# Side-chain substitutions in a minibinder against a DUF3261 protein

The site on this DUF3261 domain-containing protein from Chromobacteriaceae poses a mixed chemical problem. Leucine, methionine and phenylalanine side chains lie among charged groups and loop backbone, so a binder must cover nonpolar surface without stranding polar atoms that water would otherwise satisfy.

Target sequence: MLKLLPLLLLLTACAGGGHCVRLPQTPAYCLRPPAETYGASQLVTASGRGFRELSLLQLEADGQRLSLAALSPLGQPLLSAGWDGRRWSASSPFGRRVSEQGPAMLALAQWLHLPEAAVLDGFGRAPAWWLHAADGQRRLMNGDQTLLIDAPTSKGRRVQLPSLGMTLEMEPLAITPDAEPQ

Starting 91-residue minibinder: SLFFFFFFFYLFDEAGLDPEKATEEDIKFGKKAVLYVYLRKRGLVPESPEEYVKKAPDESDLSSADLWFGLDEESKEELIRIVREYLERRR

Computed backbone of the complex, before any changes:
């Protein structure tokens, strides 16, 4: 009788499976169900290795699906990705090896936009936690390892990804359809 | 790693370099090479990519991806060939 309980728990765990992704030198993160509603349009300046590149990042979460589009400054698609809680999809004009970065981009979007507890649930049994500093900075931690540093700036947010050697300067883009009828 | 640098990840992968192993010099070359090919098709640069890369500024007003999207297929193939030859010579 008691020996069947572990099997039932395994069956429920399998039924709750999602897609997990692993950024370089980080623990696996399993994408959260897209239960939250949020949106963001941002100018993103990615820098690292003495290199700097500007893109537009558009996010839309409607409670059923998280959608992501990375665009060049002139609006050309670089990467599109989506997550519906069961399957991810992605496409890129740069081919499959680039579009396979889609789950990592979705994970980063969730790290930045979901409630902190929901993000921690995505790391399973890894010792993930949030460290808050007095200046509004927060750090996503794995034990003593810093996975992400997120801090306010005068223009928006500065996000650092230490394992990638990268900094993302993110500025909200006020894409208001100014076509107010008047 | 060229994670989040979608165009450069693609460019070096197509040219036969593991994108994780691209150096800062490789990236600078790639930026200048795409600008060179873009401008040369418009008659705006010297005929030699080596002369251009040696003299060109490290930055441009257009993103490298947008420069790439402005190339025809022949020019895209030329760019990949230029990068591949650079990688062969620097070994």
């Amino acid at each position: 009788m008691l020996k069947l309980l572990p099997l039932l728990l395994l069956l429920t765990a399998c039924a709750g499976g999602g897609h997990c992704v692993r950024l370089p030198q980080t623990p696996a993160y399993c994408l959260r169900p897209p239960a939250e509603t949020y949106g963001a349009s941002q100018l993103v300046t990615a820098s690292g290795r003495g290199f700097r590149e500007l893109s537009l990042l558009q996010l839309e979460a409607d409670g059923q699906r998280l959608s992501l589009a990375a665009l060049s400054p002139l609006g050309q698609p670089l990467l599109s990705a989506g997550w519906d809680g069961r399957r991810w999809s992605a496409s890129s004009p740069f081919g499959r090896r680039v579009s396979e970065q889609g789950p990592a981009m979705l994970a980063l979007a969730q790290w930045l936009h979901l409630p902190e507890a929901a993000v921690l649930d995505g790391f399973g049994r890894a010792p993930a936690w949030w460290l808050h500093a007095a200046d509004g900075q927060r750090r996503l931690m794995n034990g003593d390892q810093t996975l992400l540093i997120d801090a306010p700036t005068s223009k928006g947010r500065r996000v650092q990804l230490p394992s990638l050697g990268m900094t993302l300067e993110m500025e909200p883009l006020a894409i208001t359809p100014d076509a107010e009828p008047q | 790693s060229l994670f989040f640098f979608f165009f450069f990840f693609y460019l070096f992968d197509e040219a036969g370099l593991d994108p994780e192993k691209a150096t800062e010099e490789d990236i600078k070359f790639g930026k200048k090479a795409v600008l060179y090919v873009y401008l040369r098709k418009r008659g705006l640069v010297p005929e030699s990519p080596e002369e251009y890369v040696k003299k060109a500024p490290d930055e441009s007003d257009l993103s490298s991806a947008d420069l790439w999207f402005g190339l025809d297929e022949e020019s895209k193939e030329e760019l990949i060939r230029i990068v591949r030859e650079y990688l062969e010579r620097r070994r």

Every structure and effect described here comes from computational prediction, and none from measurement. All substitutions are in the binder, and each variant is compared with the template, the best design up to that point.

## Y10->F + D66->K

Predicted affinity falls sharply with Y10->F + D66->K, and the variant cannot be placed reliably on the target. In the template, binder Y10 lies against target F94, while binder D66, in helix 4, hydrogen-bonds to target S72 and the L74 backbone. Lysine cannot accept hydrogen bonds as aspartate does, a plausible cause, although the tyrosine hydroxyl is removed too.

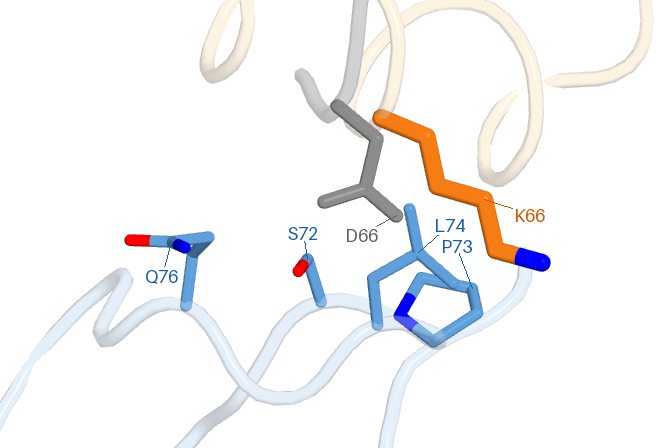
Binder D66->K overlaid on the template pose near target S72, L74 and Q76, with the old side chain gray, the new one orange and target residues blue. These views use one predicted model apiece and draw its polar contacts as dashes; a bond that most other predictions lack is treated as absent in the text.

## K31->A + F69->L

For K31->A + F69->L, computed binding goes far down, leaving no dependable model of the complex. Binder K31 in helix 2 normally touches target F51, and binder F69 in helix 4 spans target Q76, L78, P93 and F94. Both replacements are smaller, so either could leave nonpolar surface uncovered.

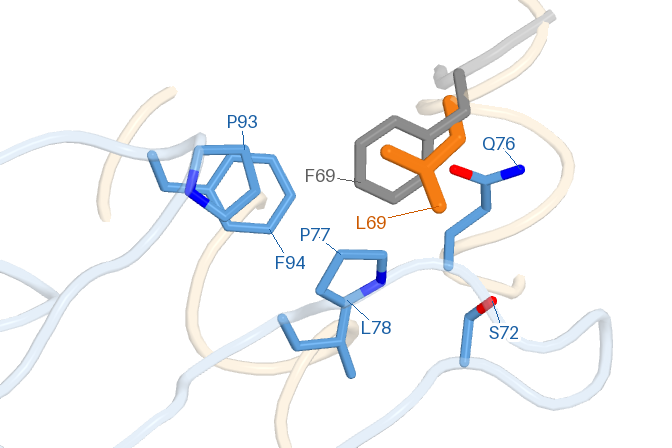
Binder F69->L overlaid on the template pose near target Q76, L78, P93 and F94.

## F5->Y + Y10->P

The predicted effect of F5->Y + Y10->P is negative. Binder F5, in the N-terminal loop, contacts target A46, S47, F51, E53 and M166, whereas tyrosine keeps only F51. Binder P10 still reaches target F94, but proline lacks an amide hydrogen and may distort helix 1.

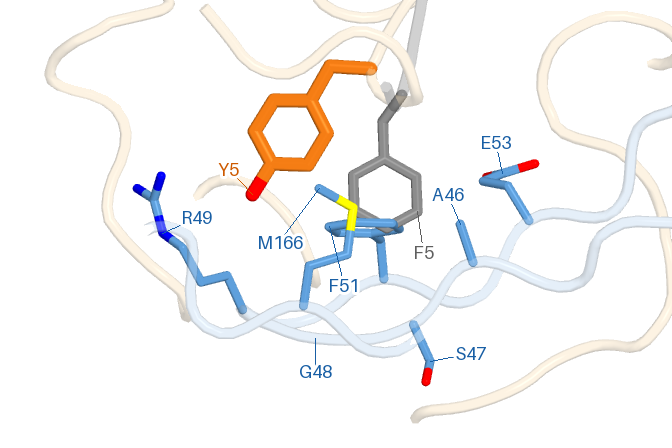
Binder F5->Y near target A46, F51, E53 and M166.

## F6->I + E24->I

Predicted affinity falls with F6->I + E24->I. At binder position 6, early in helix 1, isoleucine retains target L78, L79 and F94 but gives up V98, Q101 and M105. Binder I24 in helix 2 trades target G50 for F51, and the backbone hydrogen bond from binder A22 to target R49 disappears. Either region could be responsible.

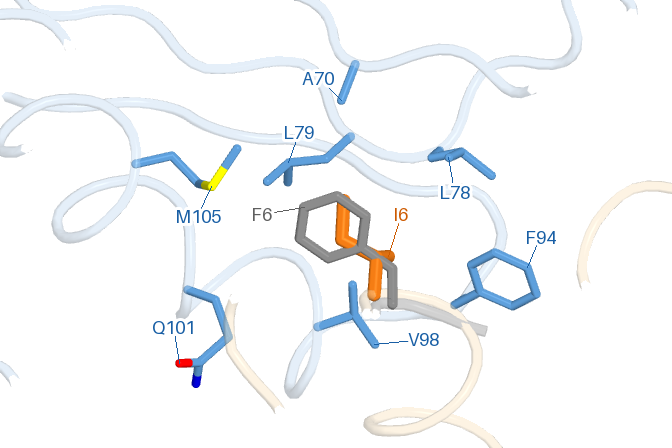
Binder F6->I among target L78, L79, F94, V98 and M105.

## F9->W + A65->I

F9->W + A65->I sends computed binding steeply down. Binder W9 in helix 1 rests on target R97, as phenylalanine did. In helix 4, binder I65 presses on target L78, which alanine only grazed, and binder F69 loses that contact. The extra bulk may displace an existing partner.

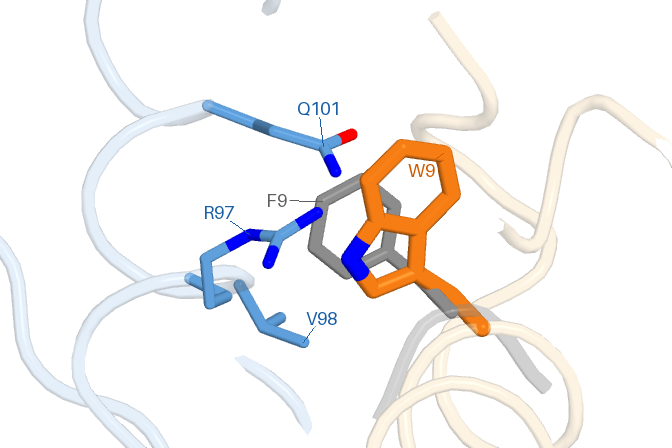
Binder F9->W beside target R97, V98 and Q101.

## F6->Q + D66->F

A large fall in predicted affinity follows F6->Q + D66->F, and no binding mode is trustworthy. Glutamine would bring a polar amide to the largely nonpolar patch around target L78 and V98. Phenylalanine cannot reproduce the hydrogen bonds of binder D66 to target S72 and L74.

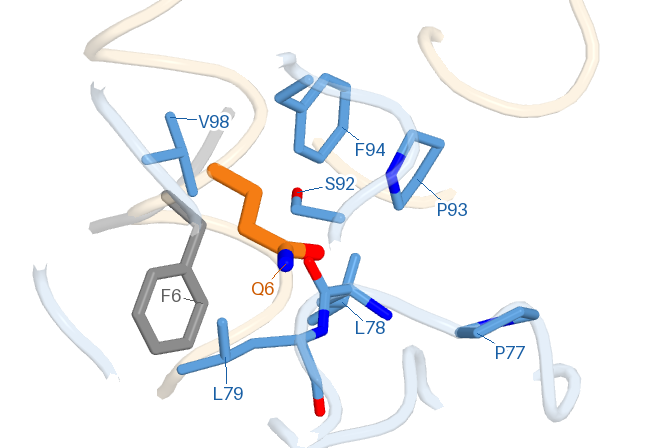
Binder F6->Q overlaid on the template pose near target L78, L79, F94 and V98.

## Y10->F + D61->K

With Y10->F + D61->K, computed binding is essentially unchanged. Binder F10 keeps the contact with target F94, and binder loop position 61 has no consistent partner with either charge. The hydroxyl thus seems dispensable, which points to D66->K as the likely liability in the first variant.

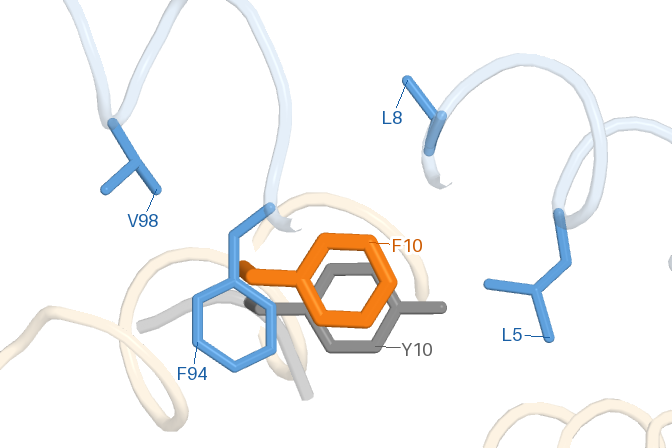
Binder Y10->F near target F94 and V98.

## D13->A + F69->W

The predicted effect is strongly negative for D13->A + F69->W, whose position on the target is uncertain. Alanine cannot form the salt bridge between binder D13 in helix 1 and target R97. Tryptophan may be too large for the space that binder F69 fills beside target P93 and F94.

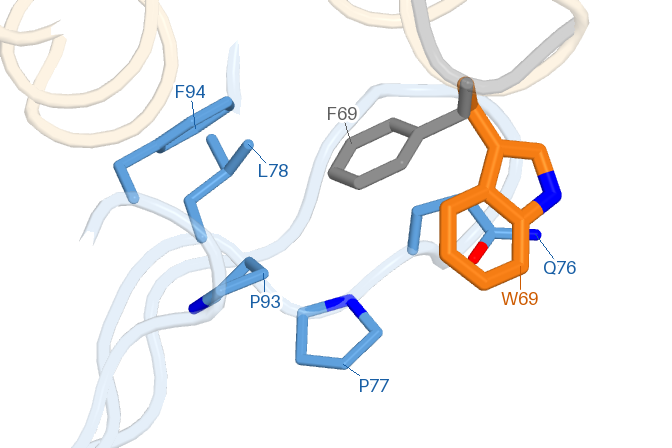
Binder F69->W overlaid on the template pose near target L78, P93 and F94.

## F6->P + P49->V

Predicted affinity rises with F6->P + P49->V, and this variant becomes the template. Binder P6 touches target L78, F94 and V98 but no longer L79, Q101 or M105. Binder F9 now reaches target Q101, and binder K31 gains a salt bridge to target E53 and a hydrogen bond to the R52 backbone.

Proline often suits the first turn of a helix and may favor this arrangement. However, binder V49, which has no lasting target contact, could help by removing a proline from helix 3, so neither substitution earns sole credit.

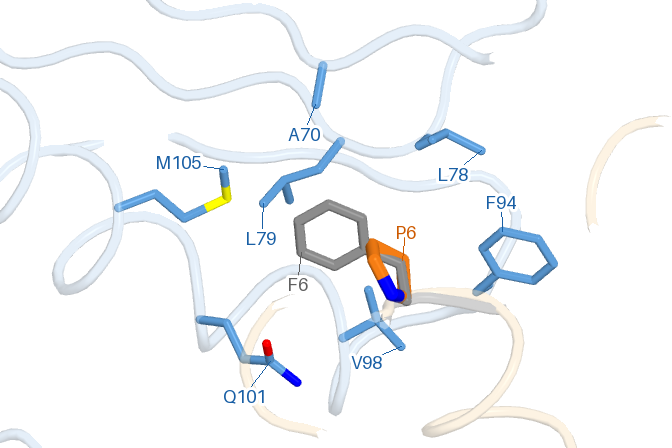
Binder F6->P among target L78, F94, V98 and M105.

## F5->D + K21->E

F5->D + K21->E leaves predicted affinity about level. Binder D5 keeps target F51 but loses A46 and M166, and binder loop position 21 stays clear of the target. Binder F4 also loses target L108, and binder P6 loses target V98. The large ring at position 5 appears unnecessary.

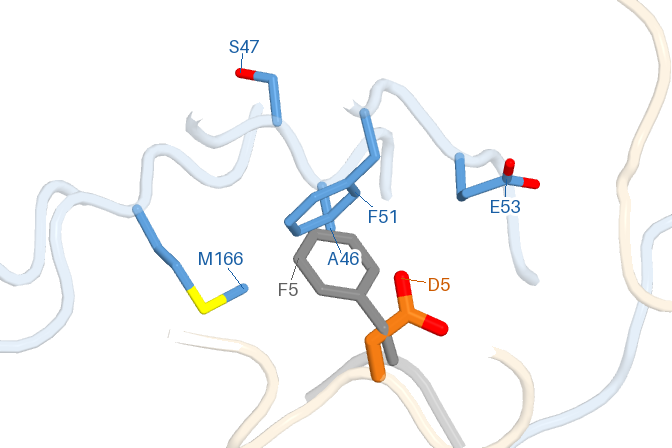
Binder F5->D near target A46, F51, E53 and M166.

## F5->D + P46->S

Computed binding goes up for F5->D + P46->S, and both substitutions pass into the template. Binder D5 again retains only target F51, while binder loop position 46 makes no regular contact before or after. The contacts do not explain the gain. Aspartate may cap the start of helix 1, but the preceding neutral result suggests that its partner substitution matters.

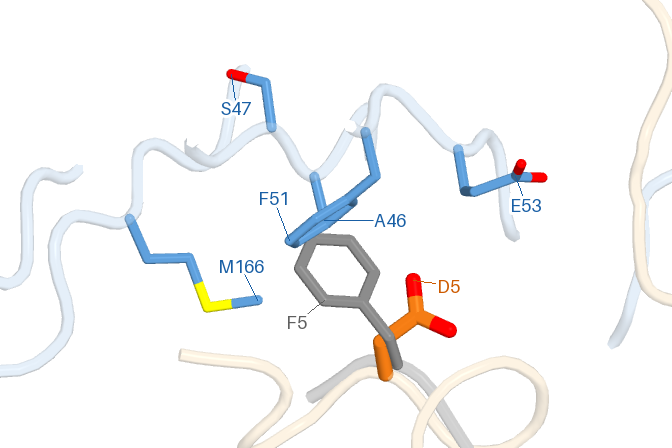
Binder F5->D beside target F51 and E53, with A46 and M166 also drawn.

## F9->I + I27->M

The predicted effect of F9->I + I27->M is neutral. Binder I9 keeps target R97 and Q101 and adds V98, while binder M27 in helix 2 covers target G50 and F51 as isoleucine did. A new salt bridge from binder D18 to target R97 may be offset by binder F4 losing its backbone hydrogen bond to target Q101 and binder D5 approaching the like-charged target E53.

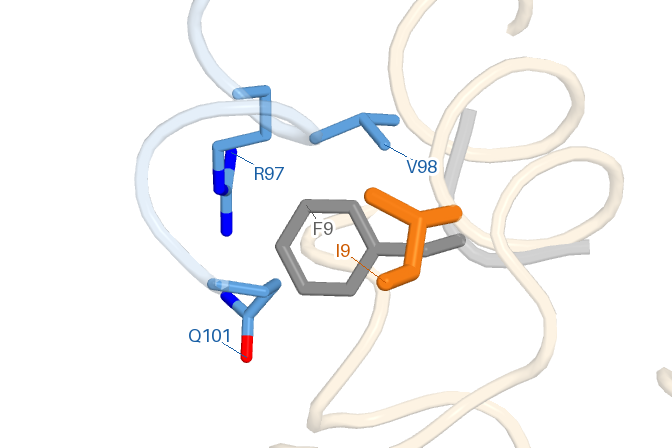
Binder F9->I beside target R97, V98 and Q101.

## K31->R + L62->I

Predicted affinity hardly moves with K31->R + L62->I. Binder R31 lies on target F51 instead of making lysine's polar links to target R52 and E53, and binder loop position 62 loses a marginal contact with E53. Those links seem replaceable in this setting.

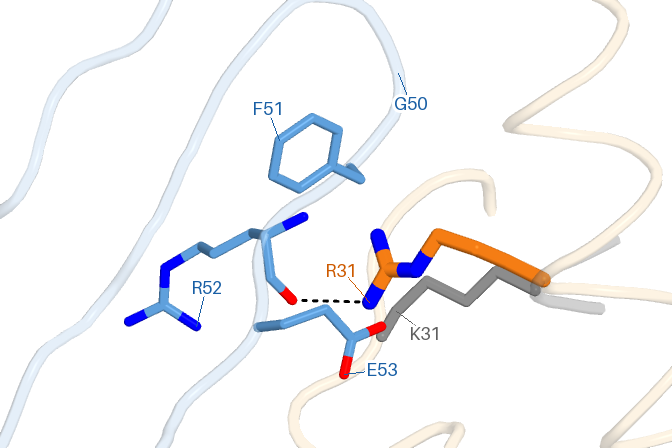
Binder K31->R near target F51, R52 and E53.

## F8->Y + S63->E

Computed binding goes down with F8->Y + S63->E. Binder Y8 in helix 1 keeps target F51 and adds a hydrogen bond to E53. Binder loop residue E63 still touches target P73 and hydrogen-bonds to the L54 backbone, but it brings negative charge close to target E53. That repulsion, plus a lost backbone hydrogen bond between binder S64 and target E53, may outweigh the new bonds.

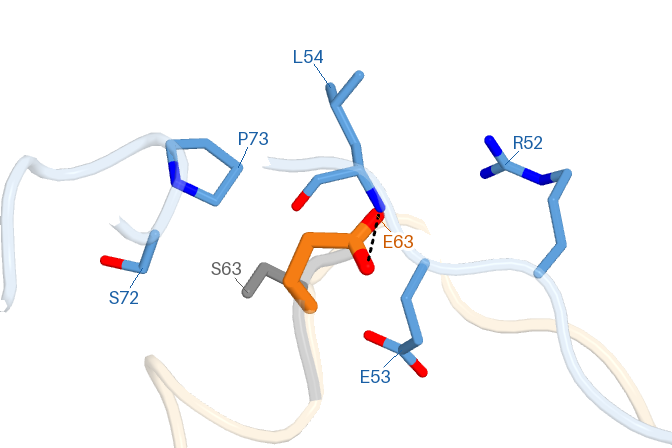
Binder S63->E near target E53, L54 and P73.

## F4->Y + F7->V

For F4->Y + F7->V, the predicted effect is large and negative. Binder F4, in the N-terminal loop, nestles among target L23, A104, M105, L161, L164 and M166, with its backbone hydrogen-bonded to Q101. Tyrosine loses that bond and shifts toward target A46 and L108, retaining only M105 and M166. Its hydroxyl probably suits this nonpolar pocket poorly, though binder V7 also offers target F94 less surface than phenylalanine.

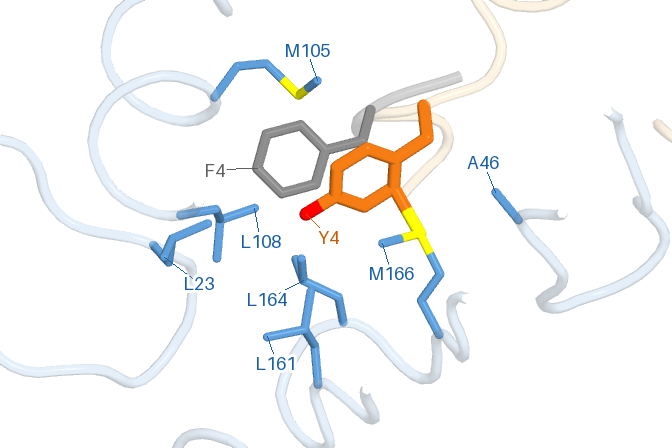
Binder F4->Y among target L23, M105, L161, L164 and M166.

## F4->H + D13->N

Predicted affinity falls steeply with F4->H + D13->N, and the modelled complex is unreliable. Histidine would introduce polar ring nitrogens into the same pocket, while asparagine lacks the charge that pairs binder D13 with target R97. Either could account for the loss.

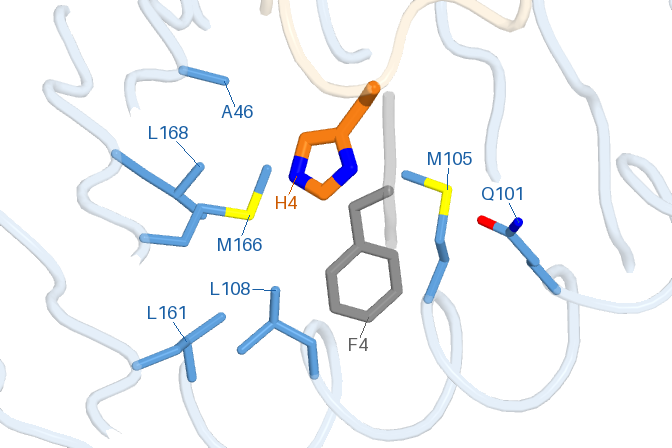
Binder F4->H overlaid on the template pose near target M105, L161 and M166.

## L44->E + S75->A

L44->E + S75->A has no appreciable effect on computed binding. Neither binder position, 44 in a loop or 75 in helix 5, engages the target before or after substitution, consistent with this tolerance.

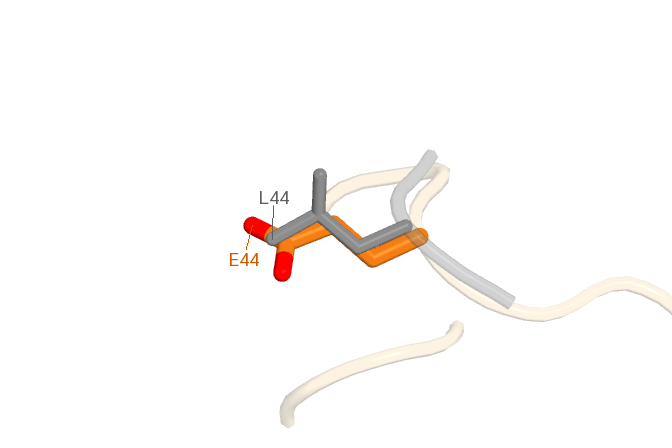
Binder L44->E, with no target residue close enough to be drawn.

## The resulting design

The best design carries F5->D + F6->P + P46->S + P49->V. Its interface is modelled with confidence, and its predicted affinity is far above that of the starting design.

Final sequence: SLFFDPFFFYLFDEAGLDPEKATEEDIKFGKKAVLYVYLRKRGLVSESVEEYVKKAPDESDLSSADLWFGLDEESKEELIRIVREYLERRR

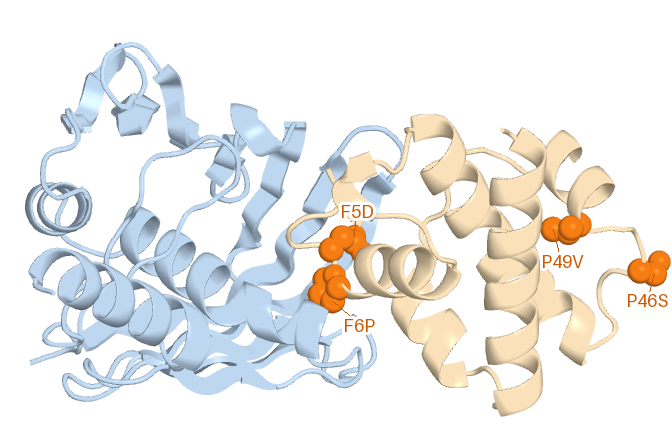
The final complex, with the target pale blue, the binder pale orange and side chains that differ from the start as orange spheres.

## What this target wants from a binder

The predictions favor a nonpolar core built on phenylalanines. Binder F4 fills the pocket around target M105, L161 and M166, and binder F69 covers target L78, P93 and F94. Binder F7, Y10 and W68 also surround target F94, while binder F8 and I27 cover target F51. Acidic side chains are favored at binder position 13, opposite target R97, and position 66, beside target S72 and the L74 backbone. At the start of helix 1, binder D5 and P6 serve in place of larger rings, in combination with S46 and V49 away from the interface.

Because substitutions come in pairs, the cautions are inferences. The predictions argue against polar rings at binder position 4, resizing F69, removing the carboxylate at 13 or 66, proline at 10, extra bulk at 9 and 65 together, and an acid at 63 near target E53. They tolerate phenylalanine at 10, isoleucine at 9, methionine at 27 and arginine at 31.